# Substitutions in a nanobody designed against a cupin domain protein

The target is a cupin domain protein from Candidatus Methanofastidiosa, possibly one domain of a longer chain. The site is made largely of loops, bordered by strands and a short helical stretch.

Target sequence: MPFKNLKDIEEKVIYPGYKAKFIHSENITLAHWTIEEGSSFPEHFHENEQILSVLEGKLELRIGDKTKILKQGEAAIIPPYIAHSGKAIKKTNAIDVFYPLRRDYF

Starting nanobody sequence: EVQLVESGGGLVQPGGSLRLSCVGSGRFLGIRGQGWYRQAPGQEPEFLARISASGRTTYADSVKGRFTISRDLAKSTVYLQMDYLKPEDTAVYYCNAEGIFRPSEAWGQGTQVTVSS

The site includes target residues Phe41 to Glu47, along with Ile14, Tyr15, Tyr81 and Arg102 to Asp104. Numbering is sequential along each chain and follows no antibody scheme. All structures and binding effects here are computed, not measured. Each mutant is made from, and compared with, the incumbent, the best design up to that point. Substitutions are always in the nanobody.

1. Leu29→Tyr, Ile31→Val and Arg32→Gly, all in CDR1, give a large predicted loss. Originally, Leu29 lies against target Glu47 and Asp104, Ile31 pairs its backbone with target Phe45, and Arg32 rests on target Pro42. The mutant has no reliably modelled binding mode, and the three effects cannot be separated.

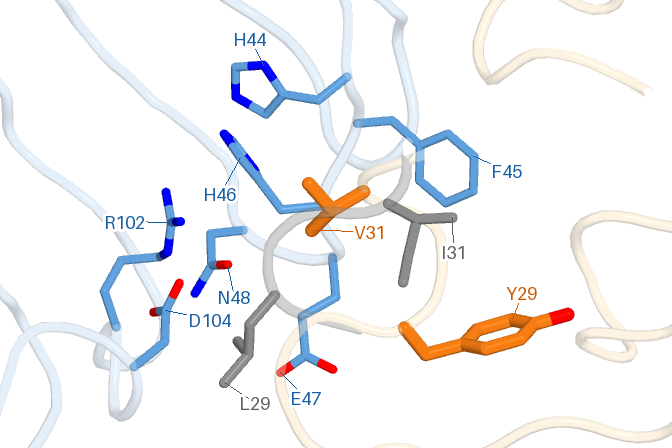
Leu29→Tyr and Ile31→Val, overlaid on the earlier pose near target Phe45, Glu47 and Asp104, with old side chains gray, new ones orange and target residues blue. Here and below, any dashes link polar atoms that lie close in one sampled model; only those that persist from model to model count as bonds in the text.

2. Gly30→Leu in CDR1 is predicted to weaken binding greatly. Glycine only grazes target His44, Phe45 and His46, whereas leucine packs against target Phe41, His44 and His46. The added contact does not account for the loss, though the larger residue may crowd its neighbors.

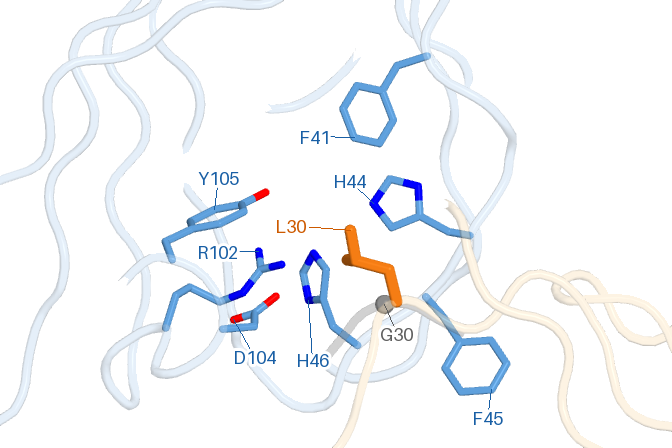
Gly30→Leu beside target Phe41, His44 and His46.

3. Leu29→Tyr and Gly30→Leu, combined with Ile100→Leu in CDR3, are predicted to improve binding. Tyr29 keeps the backbone hydrogen bond to target Arg102 and lies along target Arg102, Arg103 and Asp104. Leu30 covers target Phe41 and His44. Leu100 retains target Tyr15 and Phe41 but exchanges His44 for Ile14 and Pro42. Nanobody Arg27 also escapes the like charge of target Arg103. Since Leu30 alone is unfavorable, its effect appears to depend on its companions. This triple mutant becomes the incumbent.

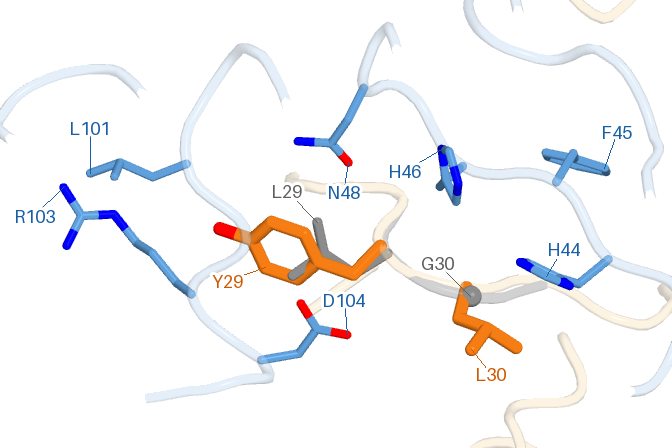
Leu29→Tyr and Gly30→Leu near target His44, Arg103 and Asp104.

4. With Tyr29→Trp, predicted affinity decreases. Tryptophan keeps all of tyrosine's partners, but neighboring Phe28 loses a hydrogen bond to target Glu47 and its contact with target Tyr81. The larger ring probably shifts the loop.

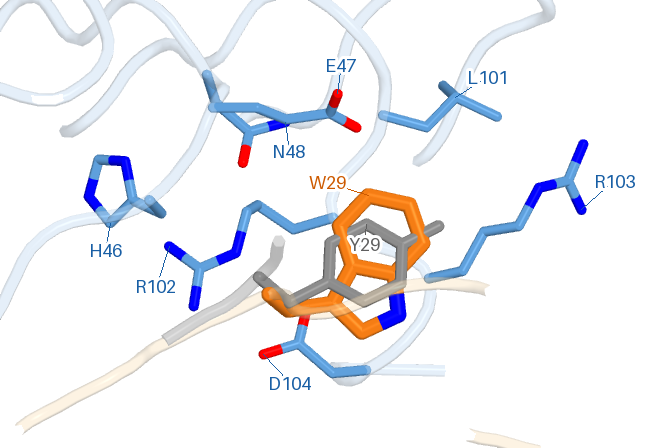
Tyr29→Trp beside target Arg102, Arg103 and Asp104.

5. Phe28→Gly in CDR1 is predicted to destabilize the complex severely. Phe28 packs against target Tyr81 while its backbone hydrogen-bonds to target Glu47. With glycine, no dependable pose emerges. Glycine could form the same backbone bonds, so the ring may serve to hold the loop in position.

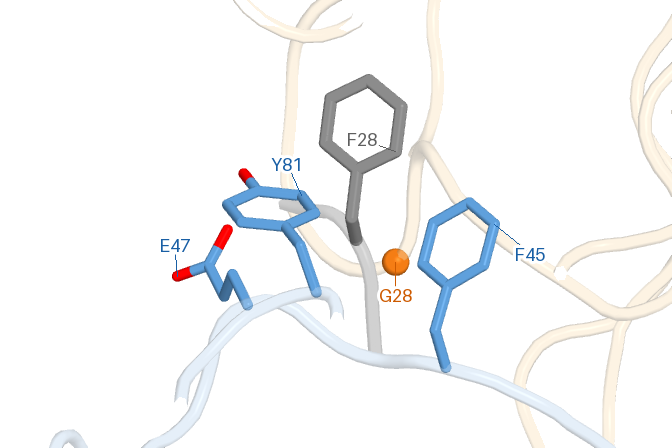
Phe28→Gly, overlaid on the earlier pose near target Phe45, Glu47 and Tyr81.

6. The reversion Leu100→Ile brings a large predicted loss. Isoleucine gives up target Ile14 and returns to target His44. Nanobody Leu30 gains a backbone bond to target Phe45, but Tyr29 loses its bond to target Arg102. Both designs pairing Leu30 with Ile100 fare poorly, suggesting that these residues compete for space near target His44.

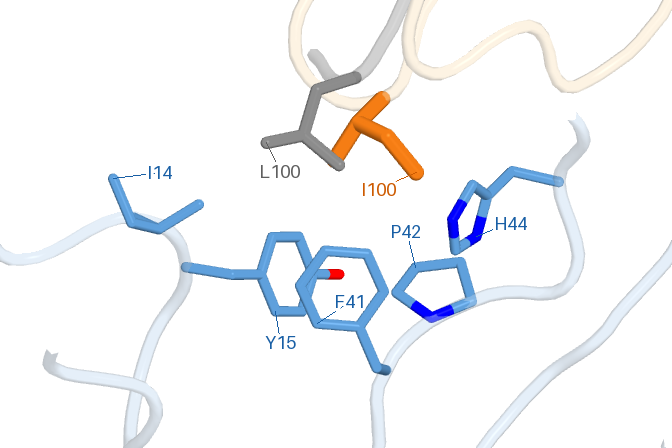
Leu100→Ile among target Ile14, Tyr15, Phe41, Pro42 and His44.

7. Ile31→Phe is predicted to impair binding sharply. The ring still touches target Phe45, but the backbone hydrogen bond to it disappears. Nanobody Arg27 trades a salt bridge with target Glu47 for proximity to positively charged target Arg103, and Phe28 loses contacts with target Glu47 and Tyr81. The extra bulk seems to push CDR1 out of alignment.

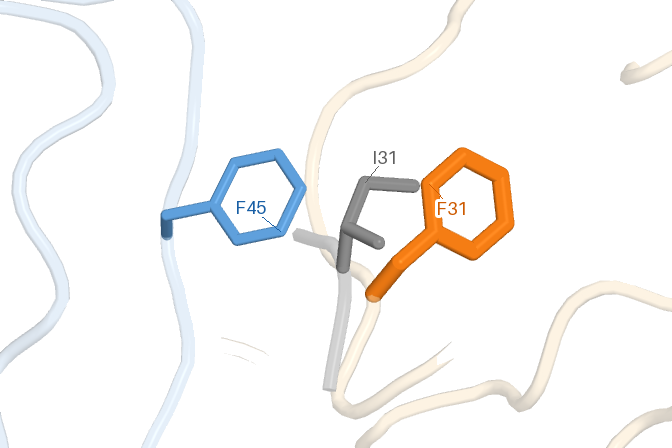
Ile31→Phe beside target Phe45.

8. For Phe28→Trp, Leu30→Asp and Leu100→Lys together, predicted affinity decreases steeply. Trp28 packs on target Phe45 instead of Tyr81. Asp30 forms a salt bridge with target Arg102 but leaves target Phe41 and approaches the like charge of target Asp104. Lys100 keeps only target Tyr15 from leucine's packing partners and sits near positive target Arg102. Charges plausibly suit this hydrophobic patch poorly, although no single substitution can be blamed.

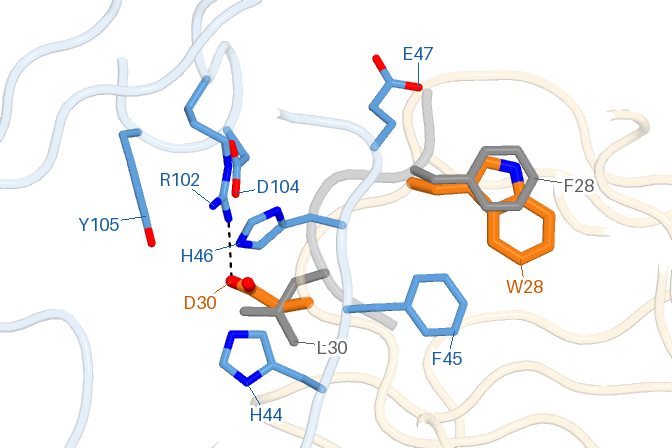
Leu30→Asp and Phe28→Trp near target Phe45, Glu47, Arg102 and Asp104.

9. Ile31→Thr, with Ser54→Leu and Arg56→Ser in CDR2, is predicted to weaken binding greatly. In the incumbent, Ser54 hydrogen-bonds to target Glu43 and Arg56 forms a salt bridge with it. The mutant removes both side chains and makes position 31 more polar beside target Phe45. No reliable pose results, and any of the three could be responsible.

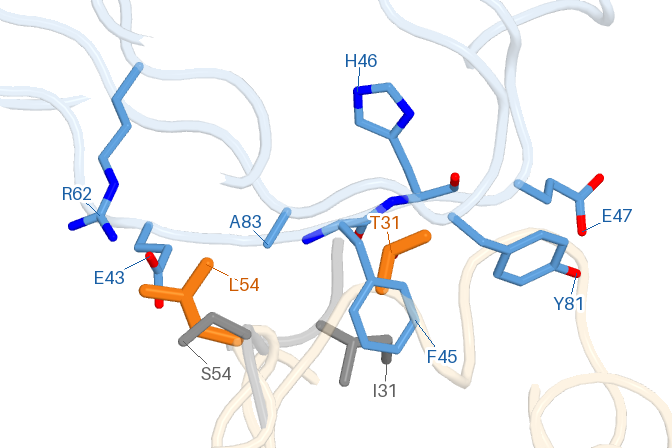
Ser54→Leu and Ile31→Thr, overlaid on the earlier pose near target Glu43 and Phe45.

10. Glu105→Asp in CDR3 gives a predicted gain. The substitution preserves the charge and shortens the side chain by one methylene group. Neither residue touches the target consistently, so the contacts leave the gain unexplained. Asp105 is carried forward in the new incumbent.

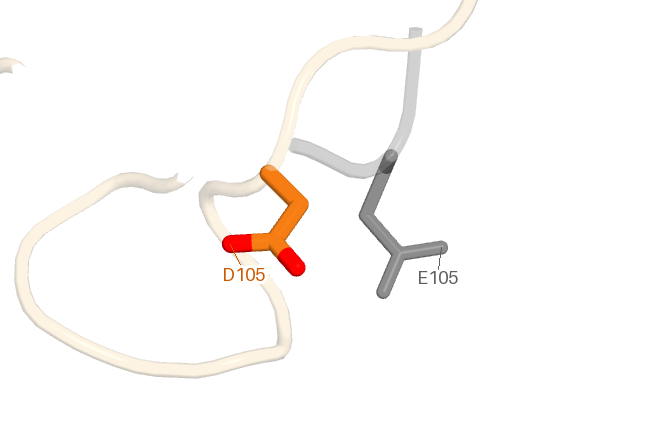
Glu105→Asp, with the old nanobody overlaid on the new pose and no target residue near enough to draw.

11. Arg27→Leu in CDR1 is predicted to destabilize the complex substantially. Leucine still lies against target Glu47 but cannot replace arginine's salt bridge, and nanobody Phe28 also loses a hydrogen bond to that glutamate. The carboxylate probably needs a polar partner.

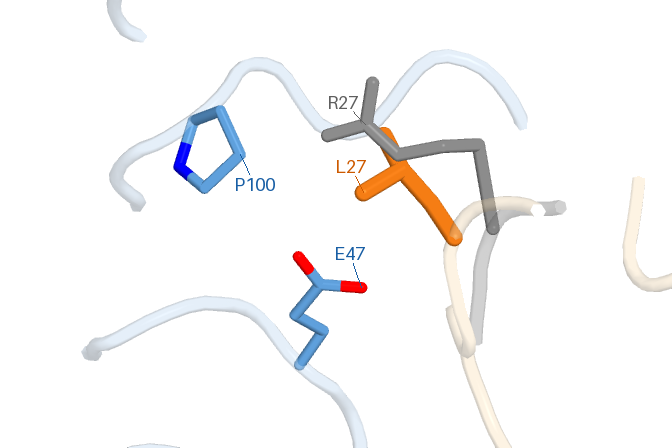
Arg27→Leu near target Glu47 and Pro100.

12. A large predicted loss follows Gly26→Ser in CDR1. Glycine only brushes target Glu47, and serine makes no lasting contact. Nanobody Phe28 again loses a hydrogen bond to target Glu47, although framework Leu73 gains contact with target Tyr81. Glycine may permit a backbone conformation that positions the following residues.

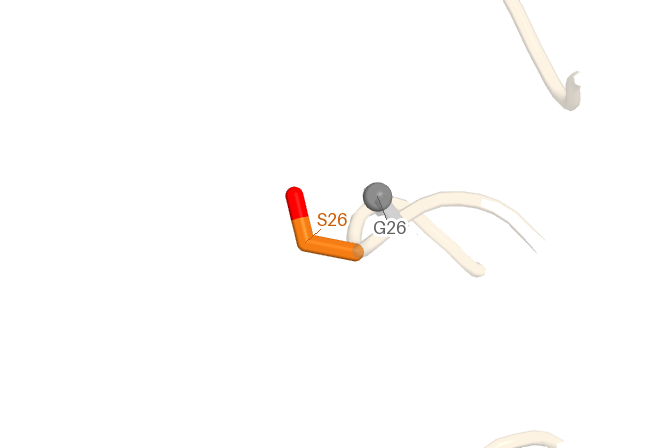
Gly26→Ser, with no target residue near enough to draw.

13. With Ala53→Lys in CDR2, predicted affinity decreases drastically. Alanine fits against target Glu43, His44 and Phase-adjacent Phe45, whereas the lysine mutant cannot be placed with confidence. Lysine might seem a natural partner for the glutamate, but there is probably too little room for it.

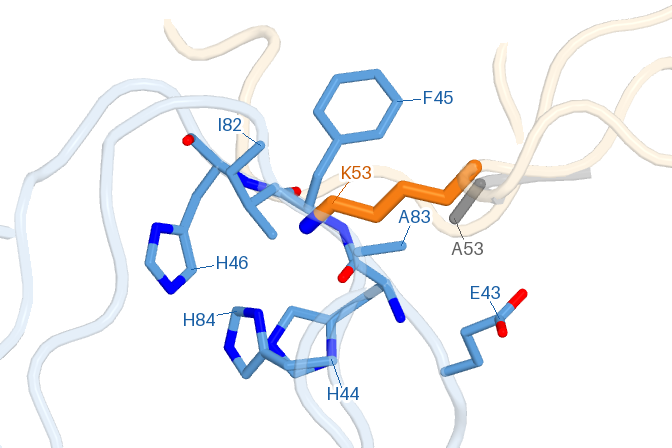
Ala53→Lys, overlaid on the earlier pose near target Glu43, His44 and Phe45.

14. Arg27→Ile is predicted to impair binding, though less severely than leucine at this position. Packing against target Glu47 remains, the salt bridge goes, and nanobody Ala53 loses touch with target Phe45. Once more, a hydrocarbon side chain appears a poor match for the carboxylate.

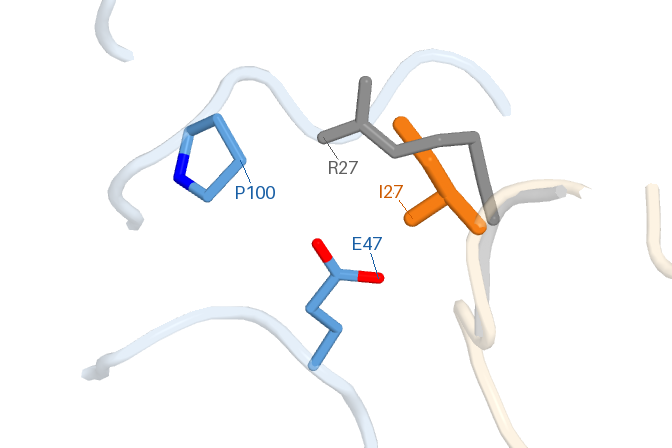
Arg27→Ile near target Glu47 and Pro100.

15. Tyr29→Asp, Ile31→Trp and Arg32→Trp produce a large predicted loss. They remove the ring lying along target Arg102 to Asp104, adding a negative charge there, and introduce bulky indoles where the loop meets target Phe45 and Pro42. No trustworthy pose is found, so repulsion and crowding remain only possible causes.

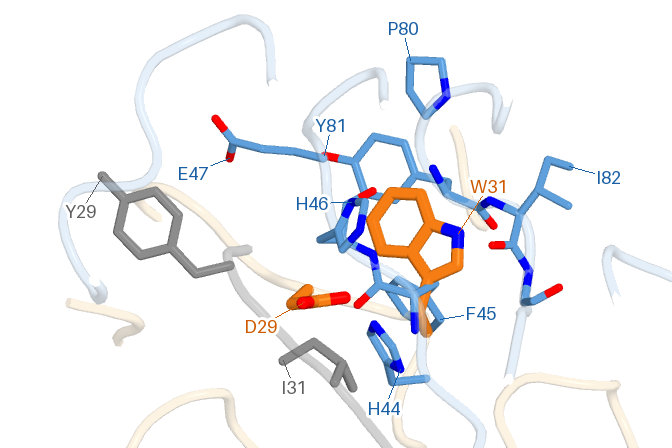
Tyr29→Asp and Ile31→Trp, overlaid on the earlier pose near target Phe45, Glu47 and Tyr81.

16. Arg27→His is predicted to strengthen binding. Histidine keeps the packing against target Glu47 and replaces the salt bridge with a hydrogen bond. Set beside the leucine and isoleucine results, this suggests that a hydrogen-bond donor matters more here than a full positive charge. The His27 mutant becomes the incumbent.

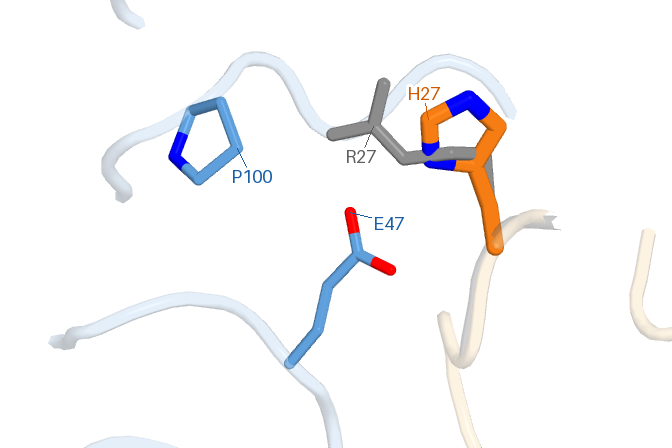
Arg27→His near target Glu47 and Pro100.

17. Ala53→Met is predicted to destabilize the complex greatly. Alanine sits against target Glu43 and His44, and methionine yields no credible pose. A neutral long side chain thus fares as poorly as a charged one, pointing to size as the likely constraint.

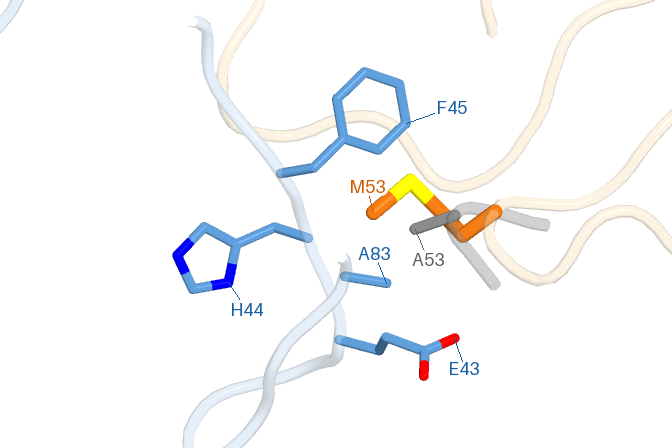
Ala53→Met near target Glu43, His44 and Phe45.

The best design overall is mutant 16, which carries Arg27→His, Leu29→Tyr, Gly30→Leu, Ile100→Leu and Glu105→Asp. Its interface is modelled with confidence, and it shows a large predicted gain over the starting nanobody.

Final nanobody sequence: EVQLVESGGGLVQPGGSLRLSCVGSGHFYLIRGQGWYRQAPGQEPEFLARISASGRTTYADSVKGRFTISRDLAKSTVYLQMDYLKPEDTAVYYCNAEGLFRPSDAWGQGTQVTVSS

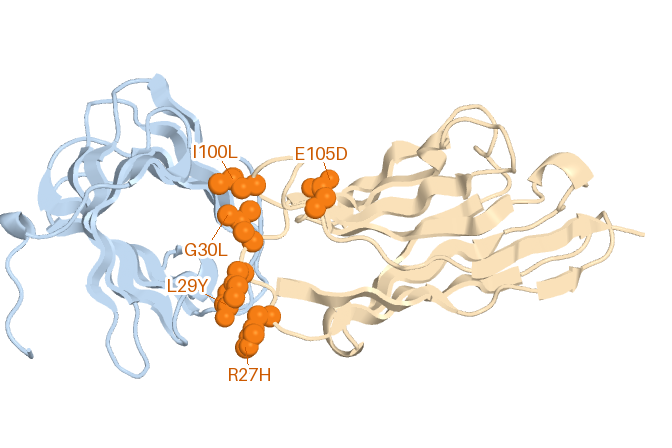
The final complex, with the target pale blue, the nanobody pale orange and side chains that differ from the start as orange spheres.

The predictions favor a binder whose CDR1 forms backbone hydrogen bonds with target Phe45, Glu47 and Arg102. In that loop they prefer glycine at 26, a hydrogen-bond donor such as histidine at 27, phenylalanine at 28 against target Tyr81, tyrosine at 29 along target Arg102 to Asp104, and isoleucine at 31 against target Phe45. Leucines at nanobody positions 30 and 100 are favored as a pair, covering target Ile14, Tyr15, Phe41, Pro42 and His44. In CDR2, the models favor a small residue at 53 and retain Ser54 and Arg56 as polar partners for target Glu43, although those two are never varied alone. Aspartate is preferred at nanobody position 105 for reasons the contacts do not reveal.

The predictions disfavor larger rings at nanobody positions 29 and 31, long side chains at 53, aliphatic residues at 27, removal of the ring at 28, and Ile100 alongside Leu30. Charges at 30 and 100 also look unpromising, though they are tested only in combination.